The starting design was a 118-residue nanobody that sat against its target, a Mov34/MPN/PAD-1 family protein from an uncultured bacterium, using both its CDR3 loop and its framework. All structures and binding outcomes here were computed rather than measured.

Target sequence: MEIEREVYRQIVGEANGAAPLECSGYLAGVGKKITHAYPMKNMDQSRVHFSLDPGEQFATIKKIRKEKLKVLAVYHSHPETPARPSEEDIRLAYDSEISYVIVSLCGEREAVRSYQIHNGQATPEELTIL

Starting nanobody: QVQLQESGGGLVQAGGSLRLSCAASAAGVRLGFMGWYRQAPGKERAAAAAAIGGRPIYAADSVKGRFTISRDNAKNTVYLQMNSLKPEDTAVYYCAAGRNPYIPPEYWGQGTQVTVSS

Predicted structure:
């Protein structure tokens, strides 16, 4: 998975601006290259899991398709925990083709990690900043 | 192969109530997300209420306090209790479901008409 530097900076900025609350949204692009971020309200605001606003989700998917892009990942931030999916996120994530990108602010600097989640198991995925 | 069947729509006077049901035929497929979307005349389809694993997670501001979503996980059935109905609630109501709540709903019903007369 590749991510444009401007998009990387955008999601890190969103995470910093929302802290101590979580930010979330979709990452979209072409092939395996993330070129756009679409922020969406995190409806749950819990430390256990996040959820996307279903109203914004539908409108956002329509916009992504109109721009001839596809959803490559869902992202959210961890203001106080490492860049790892929660047990709840893993349990709720059924097999899908999208990646799970986590922005952590808990360390000395931000950490952005990408995961595939299959069969209740999270596997790290390489994320290359262009 | 997932099929969704809505029922319970119809004509009701303002202030009345309706209960929509959506039964999922989901052999071998676990549905983590189920919800109700609606499309009023001349409007885009929008989310009305949604649940993850039987827990309500969303209600649109326009229906909050009036609509209650519930889910029977054993029957793979979701319900929408609609109280204090208003003419602006007139819409086609669609059941939607997916395996993963973090992606768009994968499965949609055919829709059921709700008409609220003044």
């Amino acid at each position: 998975m590749e991510i444009e530097r401007e998009v990387y900076r955008q999601i890190v900025g969103e995470a910093n601006g929302a802290a101590p609350l979580e930010c979330s949204g979709y990452l979209a692009g072409v092939g395996k290259k993330i070129t756009h971020a679409y922020p969406m309200k995190n409806m749950d605001q819990s430390r256990v899991h996040f959820s996307l606003d279903p109203g914004e989700q539908f409108a956002t998917i329509k916009k992504i398709r109109k721009e001839k892009l596809k959803v490559l990942a869902v992202y959210h931030s961890h203001p106080e925990t490492p860049a790892r999916p929660s047990e709840e996120d893993i349990r709720l994530a059924y097999d899908s083709e999208i990646s799970y990108v986590i922005v952590s602010l808990c360390g000395e600097r931000e950490a952005v990690r990408s995961y595939q989640i299959h069969n209740g198991q999270a596997t790290p995925e390489e994320l290359t900043i262009l | 192969q997932v099929q969704l069947q809505e029922s319970g729509g119809g004509l009701v006077q303002a202030g009345g109530s309706l209960r929509l049901s959506c039964a999922a035929s989901a052999a071998g497929v676990r549905l983590g997300f189920m919800g109700w979307y609606r499309q009023a005349p001349g409007k885009e389809r929008a989310a009305a209420a949604a649940a993850i694993g039987g827990r309500p997670i969303y209600a649109a501001d326009s229906v909050k306090g009036r609509f209650t979503i519930s889910r029977d996980n054993a029957k793979n059935t979701v319900y929408l209790q609609m109280n204090s109905l208003k003419p602006e609630d007139t819409a086609v109501y669609y059941c939607a479901a997916g395996r993963n709540p973090y992606i768009p709903p994968e499965y949609w019903g055919q829709g059921t008409q709700v008409t609220v007369s003044s």

Numbering runs sequentially along each chain, without an antibody scheme. In CDR3, the binder's Asn100 through Pro104 lay against the target, with Tyr102 reaching Tyr26, Phe50, Asp89, Leu92 and Tyr100. The binder's framework residues Tyr37, Arg45 and Trp108 gathered around the target's helical Phe58, while its Glu44 formed a salt bridge with Lys62.

The first round tried Y58N+Y102I. The binder's Tyr58, in CDR2, had rested on the target's Pro54, and Tyr102 had combined ring packing with hydrogen bonds to the target's Tyr26, Phe50 and Asp89. The variant was predicted to bind far worse. No reliable pose emerged, so the loss of either ring could have been responsible.

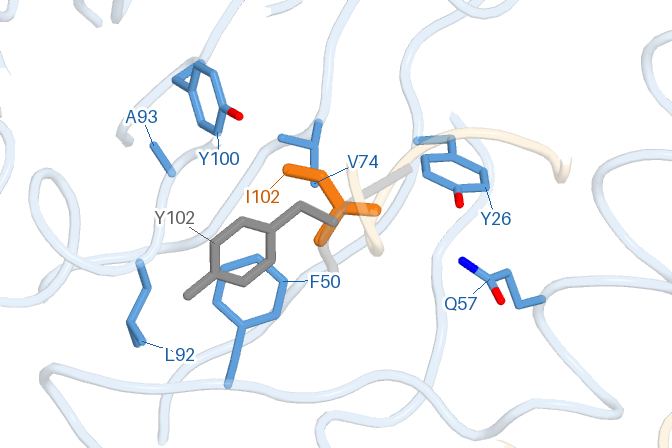
Y102I near the target's Tyr26, Phe50, Leu92 and Tyr100, with the old side chain gray, the new one orange and target residues blue. Throughout, dashed lines are the polar contacts of just the one model drawn; only those that persist from model to model count as bonds in the text.

Round two paired R99G+Y102I. Beside the well-connected Tyr102, CDR3's Arg99 had only grazed the target's Leu92, Tyr94 and Asp95. Compared with the running best, still the starting design, this binder showed a large loss of predicted affinity. Its placement was again uncertain. The shared Y102I was the natural suspect, although glycine may also have loosened the loop.

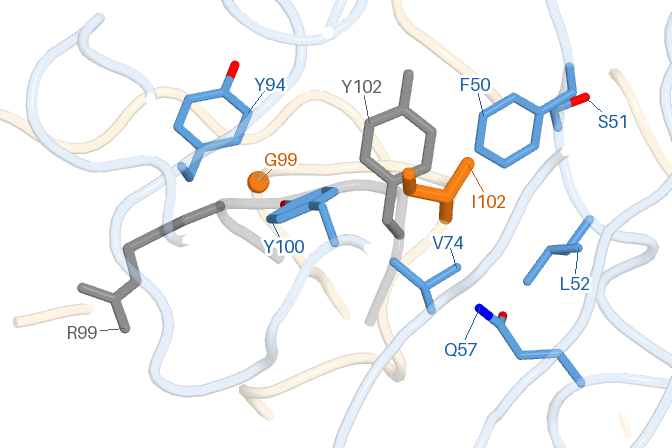
R99G+Y102I with the target's Phe50, Leu52, Tyr94 and Tyr100.

Round three made N100L+P101L. The binder's Asn100 had touched the target's Ala93 and hydrogen-bonded to Ser96 and Tyr100, while Pro101 lay on Leu92. The predicted call was sharply reduced binding. There was no dependable pose to inspect, but a leucine side chain cannot form asparagine's hydrogen bonds, which may explain part of the loss.

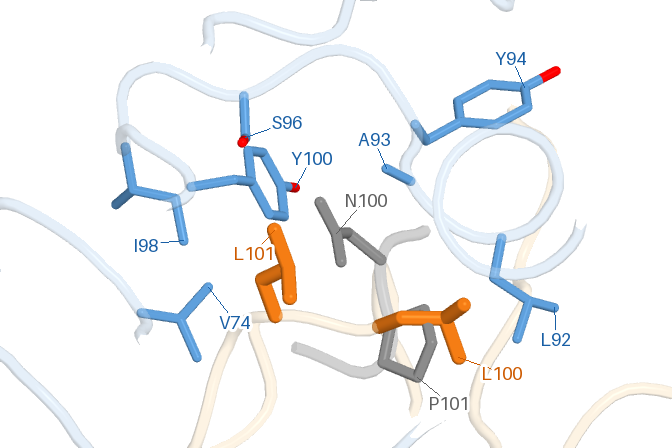
N100L+P101L laid onto the earlier design's pose, near the target's Leu92, Ala93, Ser96 and Tyr100.

Round four, Y102F+P105Q, removed the hydroxyl from Tyr102 and replaced a CDR3 proline that had just brushed the target's Gln57. With these replacements, the complex was expected to be less stable. Phe102 still packed against the target's Phe50 and Tyr100, now also Leu52 and Val74, but lost the hydrogen bonds to Asp89 and the Phe50 backbone. Gln105 reached the target's Phe58. The ring seemed able to hold the site, and the missing hydroxyl may have mattered, though neither replacement was isolated.

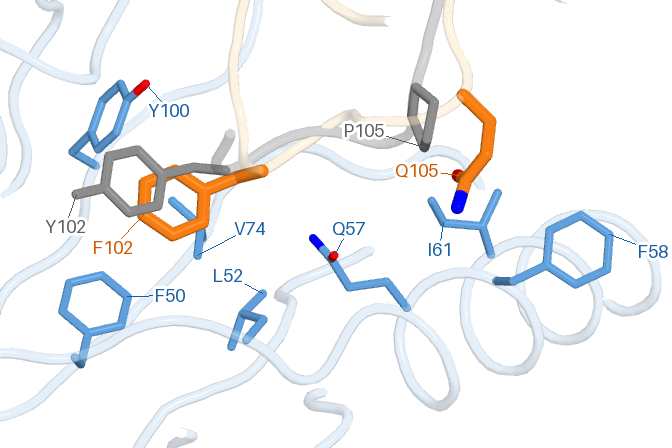
Y102F+P105Q with the target's Phe50, Phe58, Val74 and Tyr100.

Round five tried Y102L+P104S, changing the tyrosine beside the target's Phe50 and a proline that had packed on its helical Ile61. What this did to predicted binding was reduce it greatly. The variant could not be placed with confidence. Leucine lacks a flat ring and serine offers little nonpolar surface, so both contacts may have suffered.

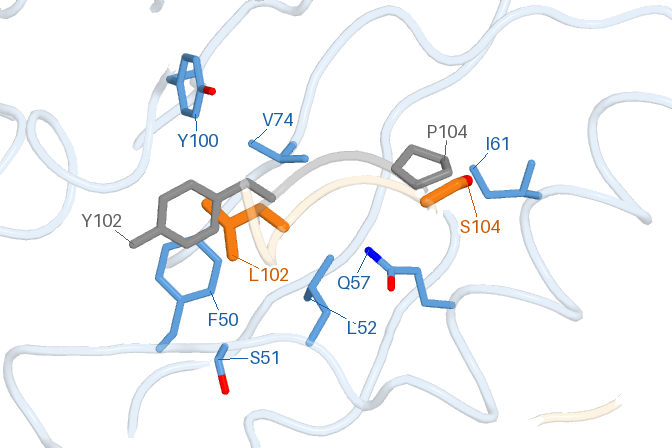
Y102L+P104S with the target's Phe50, Ile61, Val74 and Tyr100.

Round six combined Y58F+Y102V, replacing the tyrosines that had met the target's Pro54 and Phe50, respectively. The variant probably bound worse, according to the prediction. No trustworthy pose was found. Valine was plausibly too short to stand in for Tyr102, although the drop was milder than with the larger aliphatic residues, whose accompanying replacements differed.

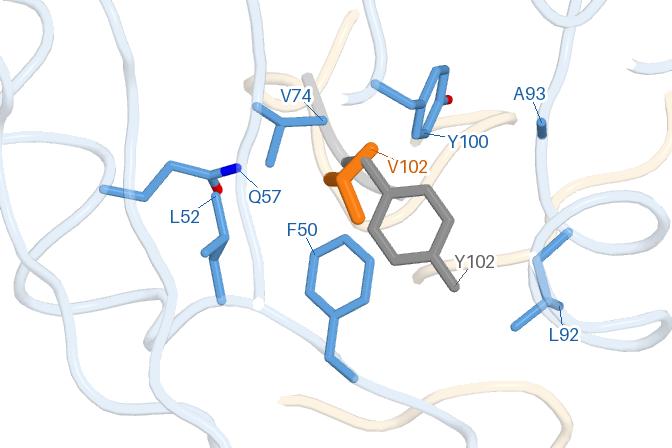
Y102V near the target's Phe50, Val74, Leu92 and Tyr100.

Round seven made Y58E alone, at the CDR2 residue lying on the target's Pro54. Against the running best, this binder showed a loss of predicted affinity. Glu58 left Pro54 and only skimmed the target's Met43, while the binder's Tyr102 lost its hydrogen bond to Asp89. A negative charge may have been a poor match for a nonpolar proline flanked by the target's Asp53.

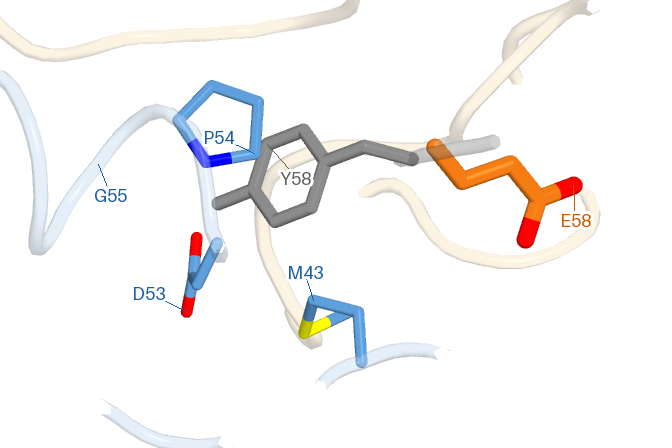
Y58E with the target's Met43, Asp53, Pro54 and Gly55.

Round eight tried Y58F+P101Y, whose original residues had packed on the target's Pro54 and Leu92, respectively. The computed verdict was reduced binding. Without a credible pose, contacts could not explain the result or divide it between the replacements. Nothing was carried forward.

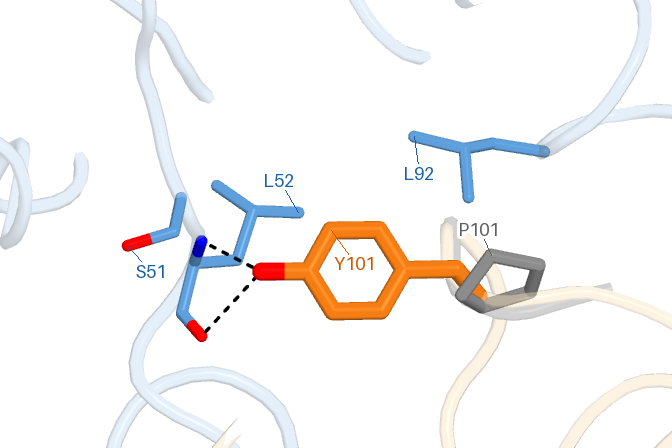
P101Y near the target's Ser51, Leu52 and Leu92.

Round nine introduced R99K+Y102R. Arg99 had lightly touched the target's loop around Tyr94, whereas Tyr102 was set among Phe50, Leu92 and Tyr100. The resulting complex was predicted to be much less stable. Its geometry remained unresolved. Lysine preserved the charge at position 99, so the likelier cost was putting charged arginine into largely nonpolar surroundings at 102.

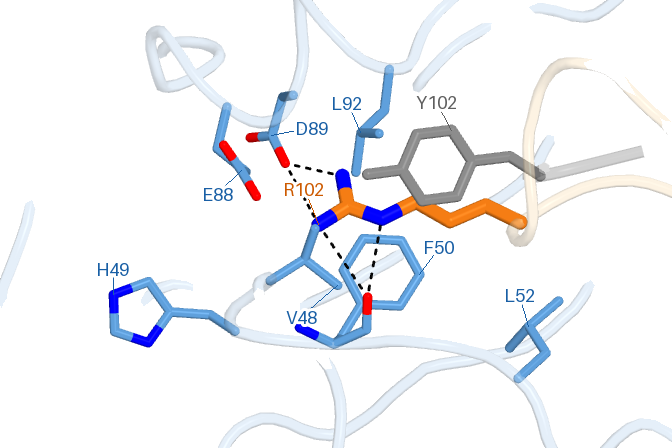
Y102R with the target's Phe50, Glu88, Asp89 and Leu92.

Round ten made G32I+P105D. The binder's Gly32, in CDR1, had no lasting target contact, and Pro105 had only brushed Gln57. The predicted effect on binding was an improvement, and this became the running best. Ile32 packed on the target's Tyr94, and Asp105 formed a salt bridge with its Arg65. The pose also shifted, with the binder's Pro101 moving from Leu92 to Tyr94 and gaining a backbone hydrogen bond to Gln57. Added nonpolar contact and complementary charge could each have helped.

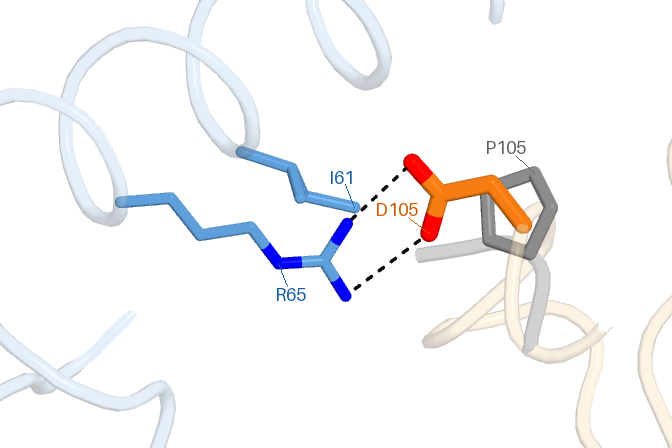
P105D near the target's Ile61 and Arg65, with the old binder laid onto the new pose.

Round eleven added P101Y to that design, replacing the proline that now lay on the target's Tyr94 and bonded to Gln57. The variant was predicted to bind far better, and it became the running best. Tyr101 packed between the target's Leu52 and Leu92, hydrogen-bonded to both their backbones and kept the Gln57 bond. The binder's Arg99 gained salt bridges to Asp95 and Glu97, and Arg30 reached Tyr94. Tyrosine probably filled the space better while supplying a hydroxyl and the backbone NH that proline lacks. Its different showing in round eight could have reflected either Y58F or the absence of G32I+P105D.

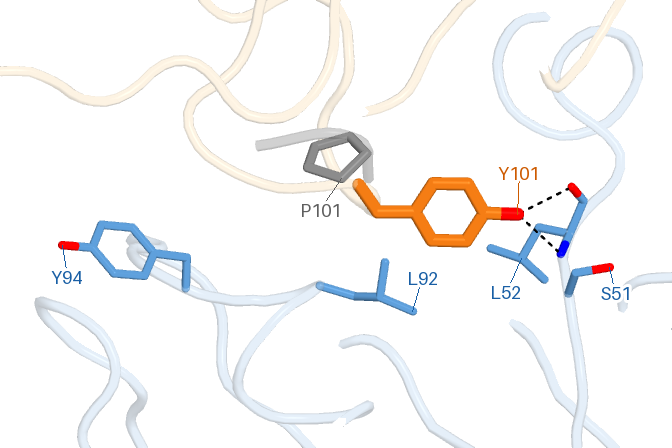
P101Y with the target's Ser51, Leu52, Leu92 and Tyr94.

Round twelve tested N100D. The binder's Asn100 had been packing on the target's Ala93 and hydrogen-bonding to the Asp95 backbone. Relative to the running best, predicted affinity fell. Asp100 bonded to the target's Ser96 and Tyr100 but lost the backbone link. Aspartate cannot donate a hydrogen bond as an amide does, and its charge was probably unwelcome near the target's Asp95 and Glu97.

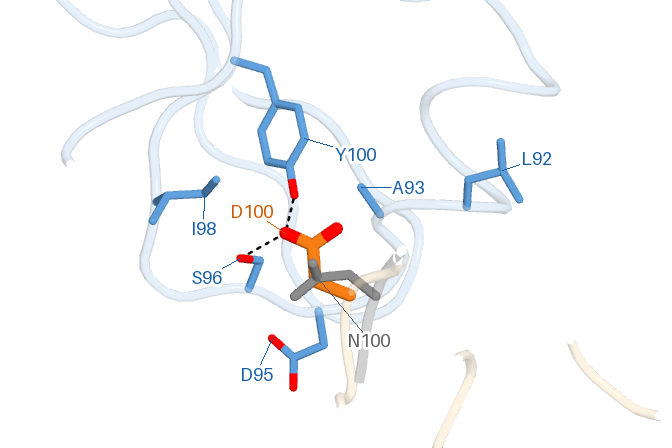
N100D with the target's Ala93, Asp95, Ser96 and Tyr100.

Round thirteen tried Y102Q+I103T. Tyr102 was by then surrounded by the target's Phe50, Leu52, Val74, Leu92, Ala93 and Tyr100, and Ile103 lay on Val71 and Ile98. The prediction was much weaker binding. No convincing pose remained, plausibly because smaller, polar side chains served this hydrophobic surface poorly.

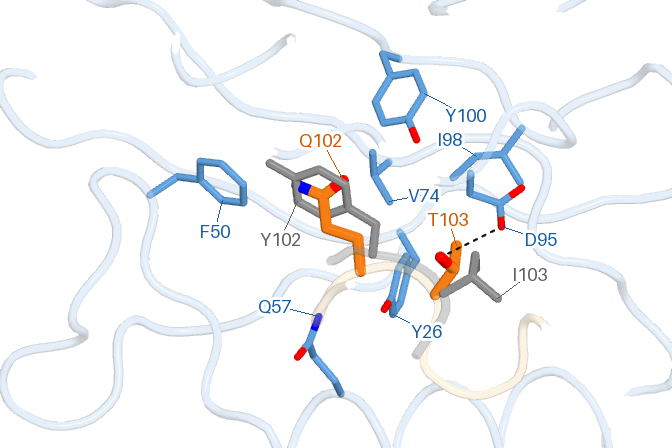
Y102Q+I103T with the target's Tyr26, Phe50, Val74, Ile98 and Tyr100.

Round fourteen made I52V+Y58P in CDR2. The binder's Ile52 had packed on the target's Leu92, and Tyr58 on Pro54 and Gly55. With both replacements, the complex was expected to be more stable, making this the running best. Val52 kept only a glancing contact with Leu92, as did Pro58 with Asp53 and Pro54, but the binder's Ala47 and Ala50 now packed on Pro54. Less bulk may have let that surface settle closer, though the contributions could not be separated. Position 58 evidently did not require an aromatic ring.

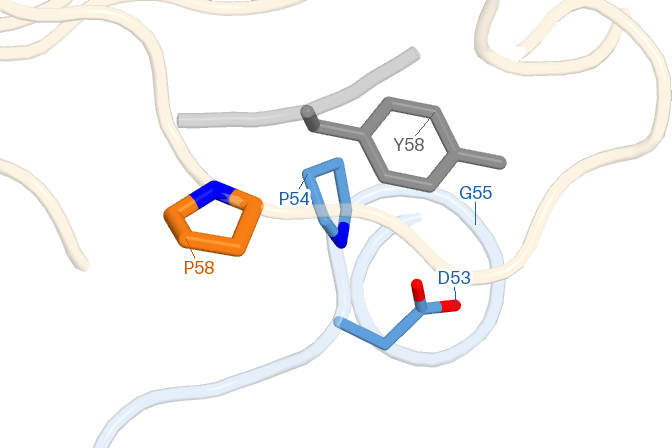
Y58P with the target's Asp53, Pro54 and Gly55.

Round fifteen combined G54D+N100D. The binder's Gly54, in CDR2, had no persistent target contact, while Asn100 packed on Ala93 and Ser96 and hydrogen-bonded to Ser96 and the Asp95 backbone. The modelled effect was to reduce binding. Asp54 found no steady partner, and Asp100 retained only Ser96. The binder's Tyr102 also lost its packing on Leu92 and Ala93. Together with round twelve, this suggested that aspartate at 100 was the main cost.

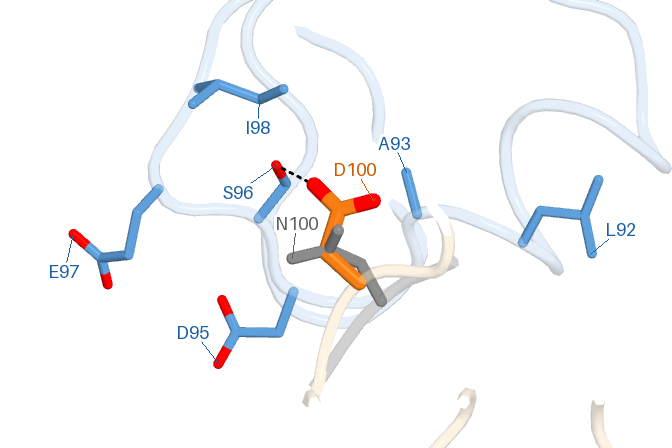
N100D with the target's Ala93, Asp95, Ser96 and Glu97.

The best design overall was that of round fourteen, carrying G32I+I52V+Y58P+P101Y+P105D. It had a confidently modelled interface and was predicted to bind far better than the start.

Final nanobody: QVQLQESGGGLVQAGGSLRLSCAASAAGVRLIFMGWYRQAPGKERAAAAAAVGGRPIPAADSVKGRFTISRDNAKNTVYLQMNSLKPEDTAVYYCAAGRNYYIPDEYWGQGTQVTVSS

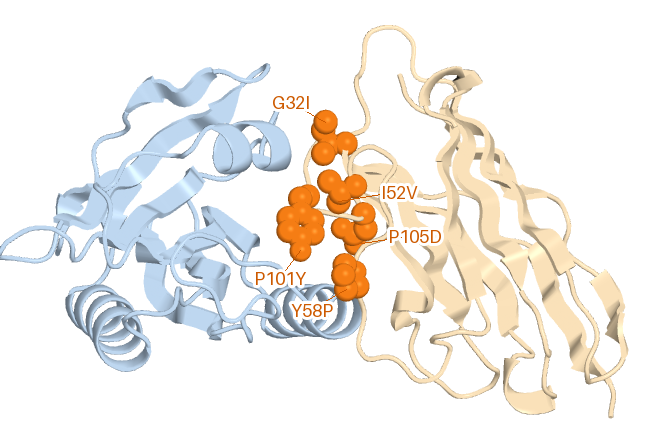
The final complex, with the target pale blue, the binder pale orange and side chains that differ from the start as orange spheres.

For this target, the predictions favored an interface centered on CDR3: a neutral amide at binder position 100 for the Asp95 backbone, tyrosine at 101 between Leu52 and Leu92, and tyrosine at 102 against Phe50, Val74 and Tyr100. Every variant lacking Tyr102 fared worse, although each carried another replacement too. Nonpolar residues at 103 and 104 covered the target's Val71, Ile98 and Ile61.

Around that core, the favored design offered a hydrophobic residue at 32 for the target's Tyr94, small nonpolar side chains around its Pro54, and an unchanged framework around its Phe58. Charges were complementary, with the binder's Asp105 facing Arg65, Glu44 facing Lys62 and Lys66, and Arg99 facing Glu97. The predictions argued against acidic residues at binder positions 58 and 100, and against giving up the ring or hydroxyl at 102.